A phenylalanine, flanked by small aliphatic side chains and several lysines, marks the chosen site on epoxyqueuosine reductase from an unclassified Butyrivibrio.

Target sequence: MNELQTRIVEVFEDSPDMIFGFTDISYSDFGEEFKSGLVFAVPYTQQLSLNNYNEKAFHEGILGAKDRLEVKVGEIENVLKKDGIRYYVPEVAQKDDGRFRAEFSFKDAAASAGVGWFGKNDVIITEKYGPRVRLSAILIDHDFEYGQAYEKCMCPSDCDKCVEVCPAHALLNVRWKLGMGRDDIIDISRCNKIRSAFMDKLGRWGACALCLANCPYGKG

Starting 64-residue minibinder: QKELTPQERADLIGGRMMEVYNDAVARGDEAEIAAMQRKIRNHLAAQGQHLSDDMRQQLLDALQ

Predicted structure:
């Protein structure tokens, strides 16, 4: 492990609950400018399940995880700046262009970095927390020792808890494998009919999380 | 941050389920109609005690 990578790994020593990994991003639109992605997952501050789910507690858990992400990003930026390493922190929000896509897929990078696999609910499933994490990535113009990619869905073949709970029948009951796109797994237009109702009622950051809350991976 | 009451949550989800169901009916998509009827039946079973009378009746009508 090179010296820069060692210093980055040390940044996570005070945050043993965070999951992180390094990946090649040559597959992405950013691959000509940046060699690698550092991907990390921060567990929500409240680990809700379906039986104790409420939208306010879920949102507060997401905000808490977001705050921790921003602190960690800043710490990693300081390490990179000290060595003069070129980097970019992608925006986390979907573009408001009707396609509901972010500029950089944190989920694709997480699978490539060995952080987690795509579940049937089209989110990254970590072994420790299931889908109850917030993802982030930093694109870095430096080589690292990379994590081992997930290339397929590790959910049990007979698990459909997320598909079952989705009120819009948006999840297509498909096990992800490398090469699949979002539309092979989820009808985002139907999902957004539910999600938009939460946004209308709770504001811009409102979210439906039933398919996360009903996932048996991790605890709620 | 706002909280939804149980009725507000049940009605909010039910209303959007009805939109998805009605879109499937308009397209004549029989497989999706059947899938949404199952989802509606499940919502009635799990949240029926919280639904407003109007929303409950709309959901029941979709099952006929």
């Amino acid at each position: 492990m090179n010296e820069l990578q060692t210093r980055i790994v040390e940044v996570f020593e005070d945050s043993p609950d965070m999951i992180f990994g390094f990946t090649d991003i040559s597959y992405s639109d950013f691959g000509e400018e940046f060699k690698s992605g550092l991907v990390f997952a921060v567990p929500y501050t409240q680990q809700l399940s379906l039986n104790n789910y409420n939208e306010k507690a879920f949102h507060e858990g997401i905000l808490g995880a977001k705050d921790r992400l921003e602190v960690k990003v800043g710490e990693i930026e300081n390490v990179l700046k000290k060595d003069g390493i070129r980097y970019y922190v992608p925006e986390v929000a979907q573009k408001d262009d009707g396609r509901f896509r972010a500029e950089f897929s944190f989920k694709d990078a997480a699978a490539s970095a060995g952080v987690g696999w795509f579940g049937k609910n089209d989110v990254i499933i970590t072994e420790k927390y299931g889908p109850r994490v917030r993802l982030s990535a930093i694109l870095i113009d430096h080589d690292f020792e990379y994590g081992q990619a997930y290339e397929k869905c590790m959910c049990p073949s007979d698990c459909d808890k997320c598909v079952e709970v989705c009120p819009a029948h948006a999840l297509l009951n498909v096990r992800w494998k490398l090469g699949m796109g979002r539309d092979d797994i989820i009808d985002i237009s139907r999902c957004n009919k539910i999600r938009s109702a939460f946004m209308d009622k709770l504001g811009r950051w409102g979210a439906c999380a039933l398919c996360l809350a009903n996932c048996p991976y991790g605890k709620g | 941050q706002k909280e939804l009451t149980p009725q507000e949550r049940a009605d909010l989800i039910g209303g959007r389920m009805m939109e998805v169901y009605n879109d499937a009916v308009a397209r004549g998509d029989e497989a999706e109609i059947a899938a949404m009827q199952r989802k509606i039946r499940n919502h009635l079973a799990a949240q029926g005690q919280h639904l407003s009378d109007d929303m409950r009746q709309q959901l029941l009508d979709a099952l006929q």

That residue, the target's Phe198, faced the binder's opening loop and first helix, while the binder's second helix lay against target His169. Each round made one substitution in the reference, the best design so far. All structures and outcomes reflect how a structure prediction model saw the interface, and none was measured.

## Round 1: D23Q

Asp23, in the binder's first helix, had no lasting target contact. Predicted binding under D23Q was impaired. Glutamine found no partner either, and although the binder shifted, the contacts did not explain the loss.

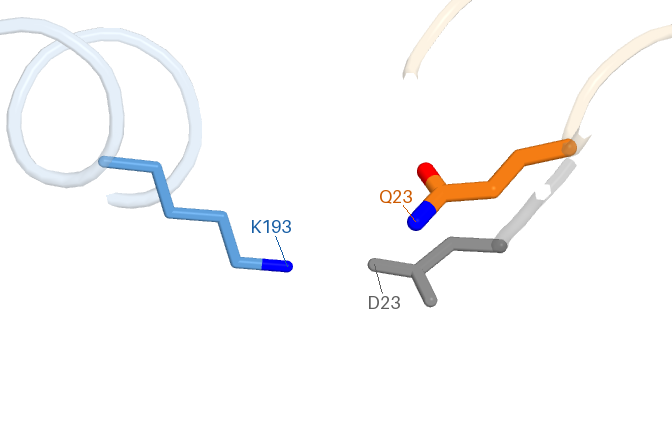
D23Q near target Lys193, with the old side chain gray, the new one orange and target residues blue. The close-ups each come from a single predicted structure, whose polar contacts are dashed; the text follows the consensus of the predictions, so the two can differ.

## Round 2: R9N

Arg9, in the binder's first helix, formed a salt bridge with target Glu55. Following R9N, the complex showed greatly impaired predicted binding. Asparagine only grazed target Leu50, the binder shifted, and its Leu4 left target Phe198. That rearrangement may have mattered more than the lost bridge.

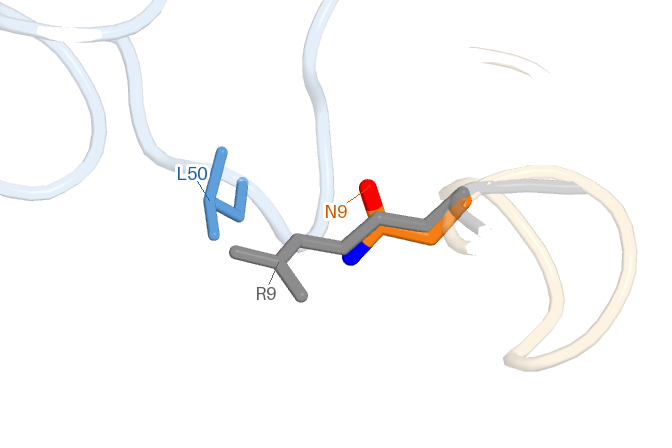
R9N near target Leu50, with the old binder overlaid on the new pose.

## Round 3: L12T

The binder's first-helix Leu12 rested on target Ala197, Phe198 and Lys201. Against the reference, L12T tied on predicted affinity and was not kept. Threonine reached the same residues, suggesting that a smaller branched side chain sufficed.

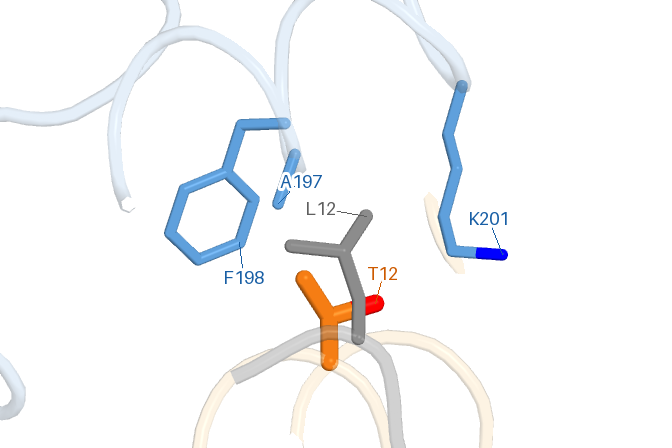
L12T with target Ala197, Phe198 and Lys201.

## Round 4: K2P

Lys2, in the binder's opening loop, brushed target Lys56, Lys201 and Leu202. For K2P, computed binding strength shrank. Proline settled on target Leu202 and binder Gln1 reached target Trp205, but the rigid ring may have constrained the loop unfavorably.

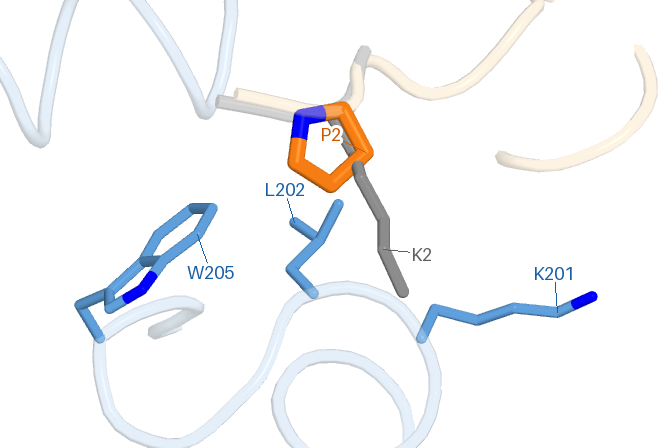
K2P with target Lys201, Leu202 and Trp205.

## Round 5: L12K

L12K replaced the binder leucine lying on target Ala197, Phe198 and Lys201. Predicted binding was preserved, and the reference stood. Lysine held no stable contact and the binder sat differently, so the tie did not show that this patch accepts a charge.

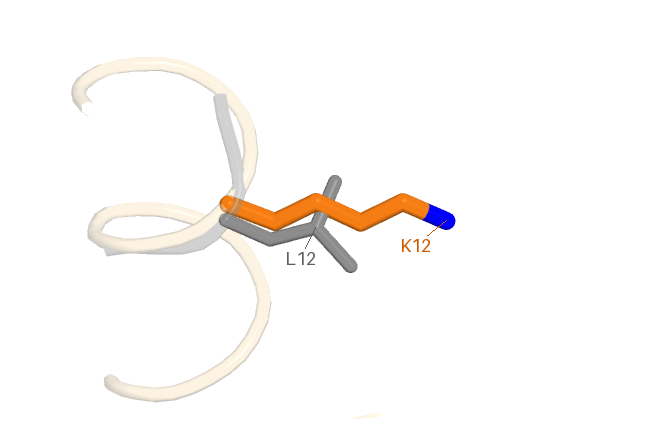
L12K, with the old binder overlaid on the new pose and no target residue near enough to draw.

## Round 6: L12I

L12I exchanged that same binder leucine, on target Ala197, Phe198 and Lys201, for its isomer. The complex showed improved predicted binding, and this became the reference. Isoleucine kept the same partners; branching nearer the backbone perhaps fitted them better, with more nonpolar surface than threonine offered.

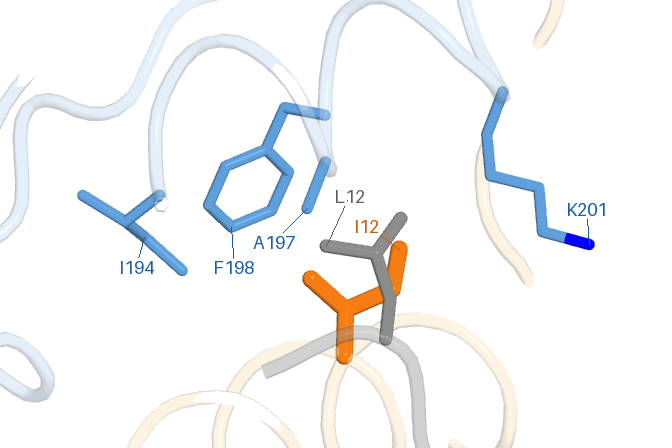
L12I with target Ile194, Ala197, Phe198 and Lys201.

## Round 7: K2E

The binder's Lys2 now leaned on target Leu202. Against the reference, K2E won on predicted affinity and was carried forward. Glutamate made a backbone hydrogen bond to target Arg204, while binder Glu8, Arg9 and Ile13 gained contacts with target Lys201, Tyr53 and Phe198, respectively. Removing a positive charge from these basic surroundings plausibly let the loop settle.

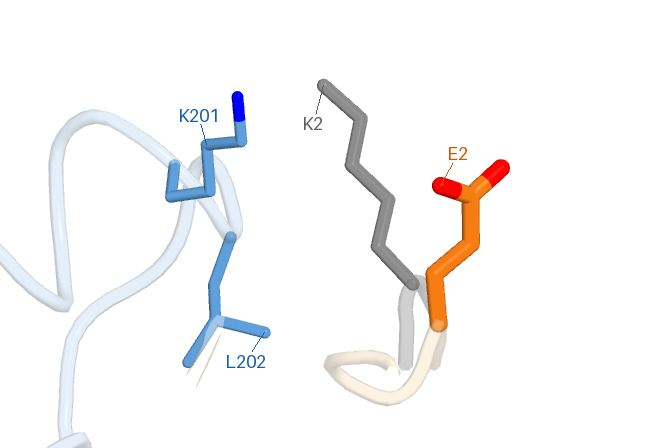
K2E with target Lys201 and Leu202.

## Round 8: L4Q

Leu4, in the binder's loop, nestled among target Glu55, Phe198, Lys201 and Leu202. For L4Q, predicted binding strength shrank sharply. The binder could not be placed reliably, leaving its contacts unknown. A polar amide probably suited this largely greasy pocket poorly.

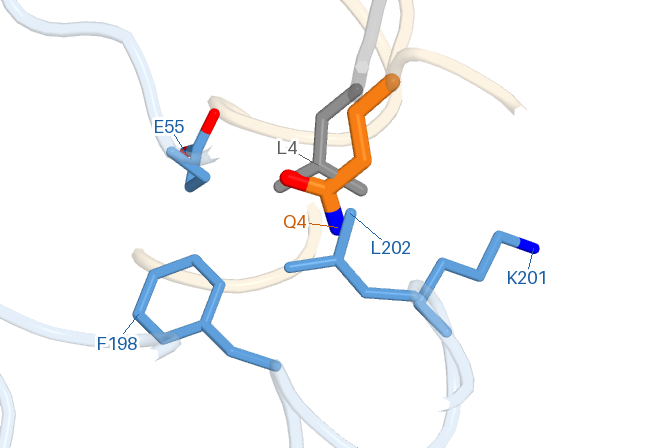
L4Q overlaid on the earlier pose, with target Glu55, Phe198, Lys201 and Leu202.

## Round 9: E32S

Glu32, in the binder's second helix, touched target His169 and formed a salt bridge with target Arg190. Modelled binding under E32S was severely impaired. Serine scarcely reached the histidine, and binder Arg9 lost target Tyr53. Glutamate's length and charge likely both mattered.

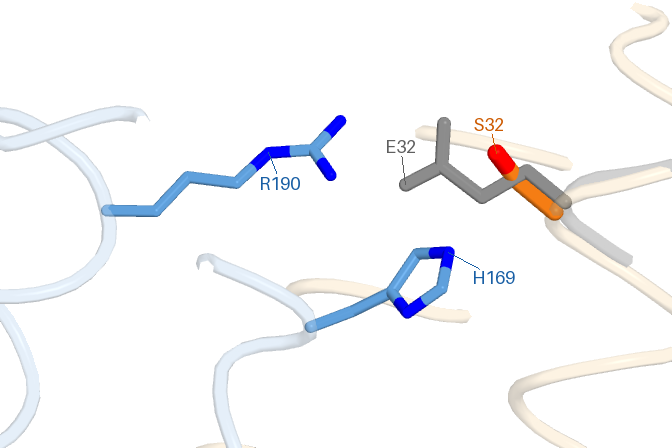
E32S with target His169 and Arg190.

## Round 10: E2N

The binder's Glu2 had a backbone hydrogen bond to target Arg204. Following E2N, predicted binding was essentially unchanged, and glutamate stayed. Asparagine kept the bond, suggesting that a negative charge was unnecessary here.

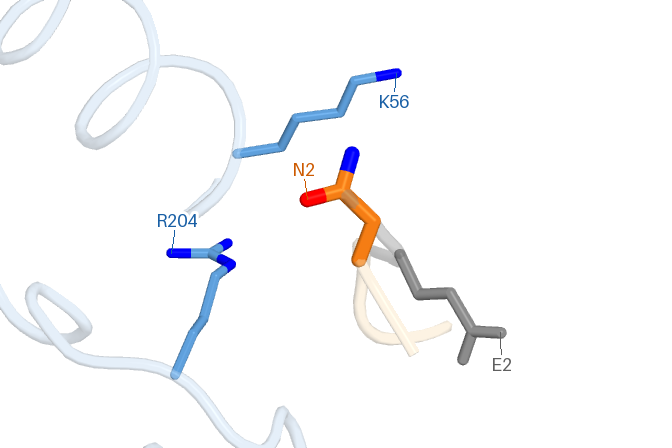
E2N with target Lys56 and Arg204.

## Round 11: L4D

L4D put an acid where the binder's leucine met target Glu55, Phe198, Lys201 and Leu202. The variant lost heavily on predicted affinity. Aspartate held no contact, and binder Glu2, Glu3 and Glu8 let go of target Arg204, Lys56 and Lys201, respectively. Leucine apparently anchored the whole loop, in a pocket where burying a charge would be costly.

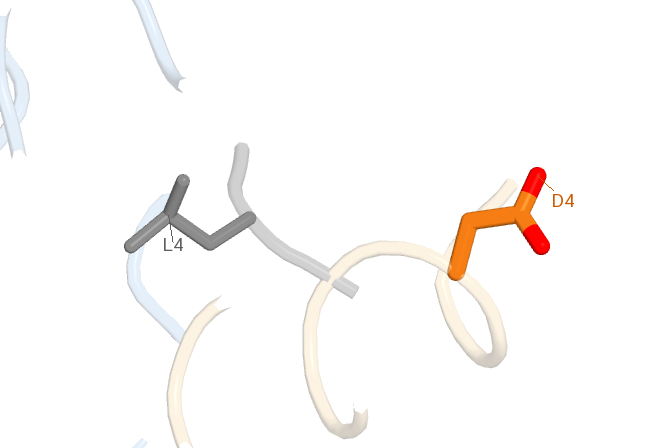
L4D, with the old binder overlaid on the new pose and no target residue within drawing range.

## Round 12: E3K

Glu3, in the binder's loop, lay against target Lys56. For E3K, expected binding strength fell. The new lysine contacted target Asn54 instead, possibly repelled by its former partner's positive charge.

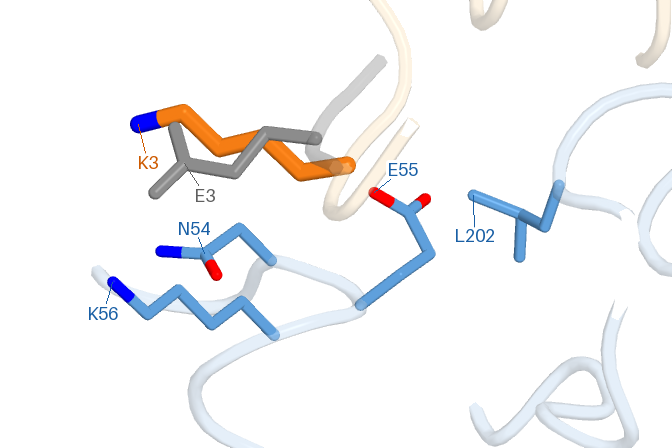
E3K with target Asn54, Glu55, Lys56 and Leu202.

## Round 13: R27Q

Arg27, in the binder's first helix, sat near the similarly charged target Arg190. Predicted binding under R27Q was greatly impaired. Glutamine made no persistent contact, though binder Arg16 gained a hydrogen bond to the backbone of target Lys193, and binder Glu32 one to target His169. These contacts left the loss unexplained.

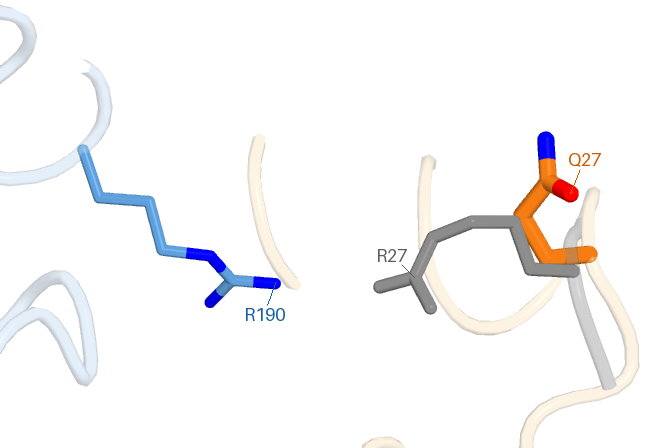
R27Q with target Arg190.

## Round 14: R16M

The binder's first-helix Arg16 lay on target Ala168, Lys193 and Ile194, its charge close to the lysine's. Following R16M, the complex showed improved predicted binding, giving a new reference. Methionine kept those partners and added target Pro167, while binder Glu19 formed a salt bridge with target Lys193. A neutral, flexible chain probably relieved repulsion while covering the nonpolar surface.

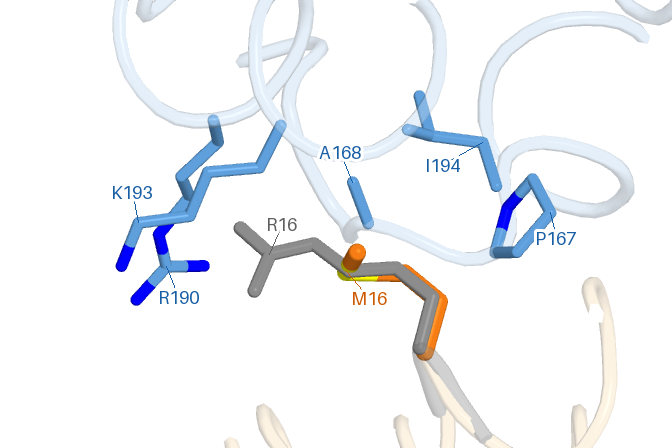
R16M with target Pro167, Ala168, Arg190, Lys193 and Ile194.

## Round 15: R38Y

Arg38, in the binder's second helix, only skimmed target Glu164. R38Y tied on computed affinity and was set aside. Tyrosine rested against that glutamate and binder Glu32 hydrogen-bonded to target His169, without evident benefit.

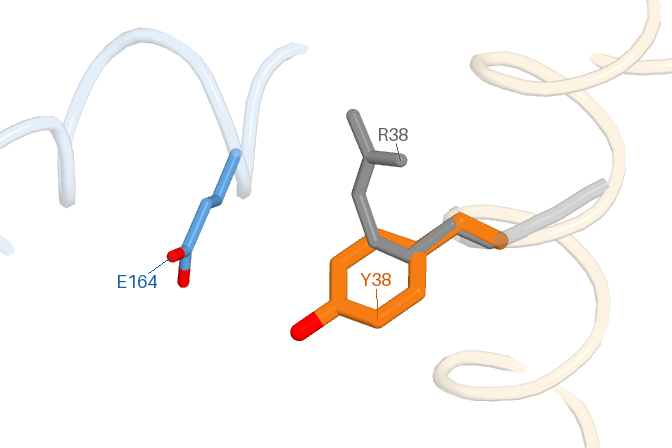
R38Y with target Glu164.

## Round 16: R38L

R38L replaced the same binder arginine at the fringe of target Glu164. Predicted binding strength persisted, as did the reference. Leucine had no regular partner, though binder Glu32 again hydrogen-bonded to target His169. The position seemed peripheral.

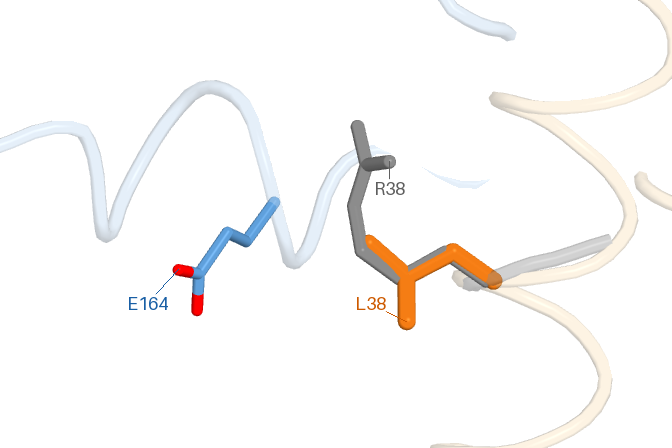
R38L with target Glu164.

## Round 17: R9S

The binder's Arg9 now touched target Tyr53 and still bridged to target Glu55. Predicted binding under R9S was preserved, and arginine stayed. Serine grazed target Phe198, binder Leu4 lost target Glu55, and binder Gln1 gained a backbone hydrogen bond with target Leu202. Unlike in round 2, the leucine stayed on the phenylalanine, which may explain the contrast, although both the substitution and the reference differed.

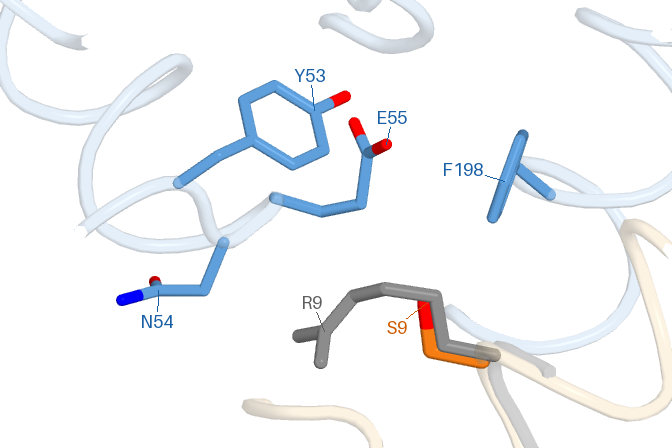
R9S with target Tyr53, Asn54, Glu55 and Phe198.

## Round 18: M17I

Met17, in the binder's first helix, contacted target Pro167. Following M17I, modelled binding was about the same, and methionine remained. Isoleucine kept the contact, apparently serving equally well. Binder Glu2 gained a salt bridge with target Lys56, and binder Glu32 a hydrogen bond to target His169.

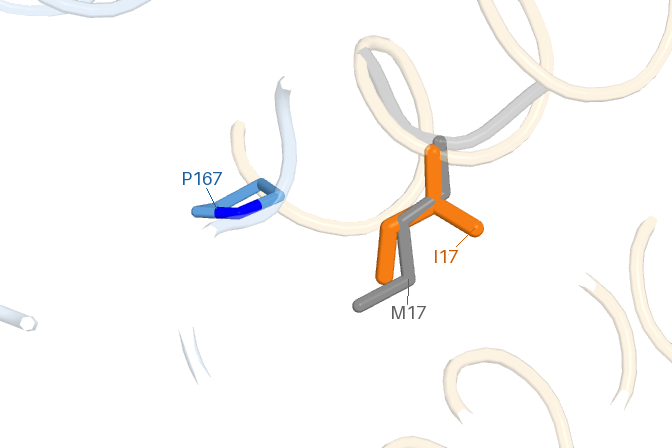
M17I with target Pro167.

## The resulting design

The best design carried L12I, K2E and R16M, and was predicted to bind far better than the start.

Final sequence: QEELTPQERADIIGGMMMEVYNDAVARGDEAEIAAMQRKIRNHLAAQGQHLSDDMRQQLLDALQ

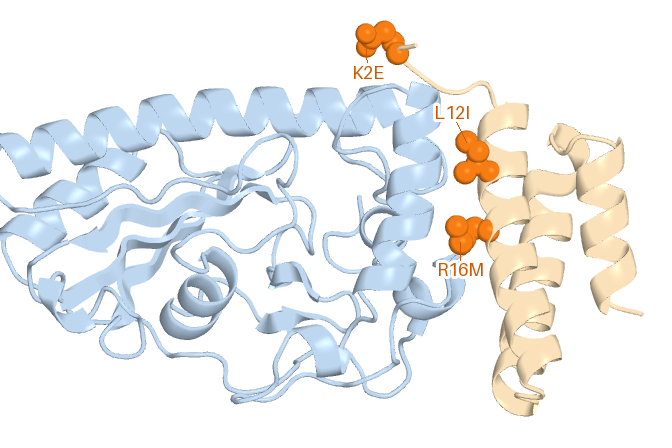
The final complex, with the target pale blue, the binder pale orange and the side chains changed from the start as orange spheres.

The predictions favored a nonpolar core of binder residues: Leu4 against target Phe198 and Leu202, Ile12 against target Ala197 and Phe198, and Met16 across target Pro167 and Ile194. Binder Ile13 also joined this patch but was never varied, nor was binder Lys39, which hydrogen-bonded to the target's backbone.

Around that core, they favored binder side chains compatible with a basic surface: Glu32 for target Arg190, Glu3 beside target Lys56, and glutamate or asparagine at position 2. Binder positions 17 and 38 tolerated the substitutions tried, while position 9 gave mixed results.

On the binder, the predictions argued against polar residues at position 4, serine at 32, proline at 2, and positive charges at 2, 3 and 16. They also favored keeping its Asp23 and Arg27 over glutamine, for reasons the contacts did not reveal.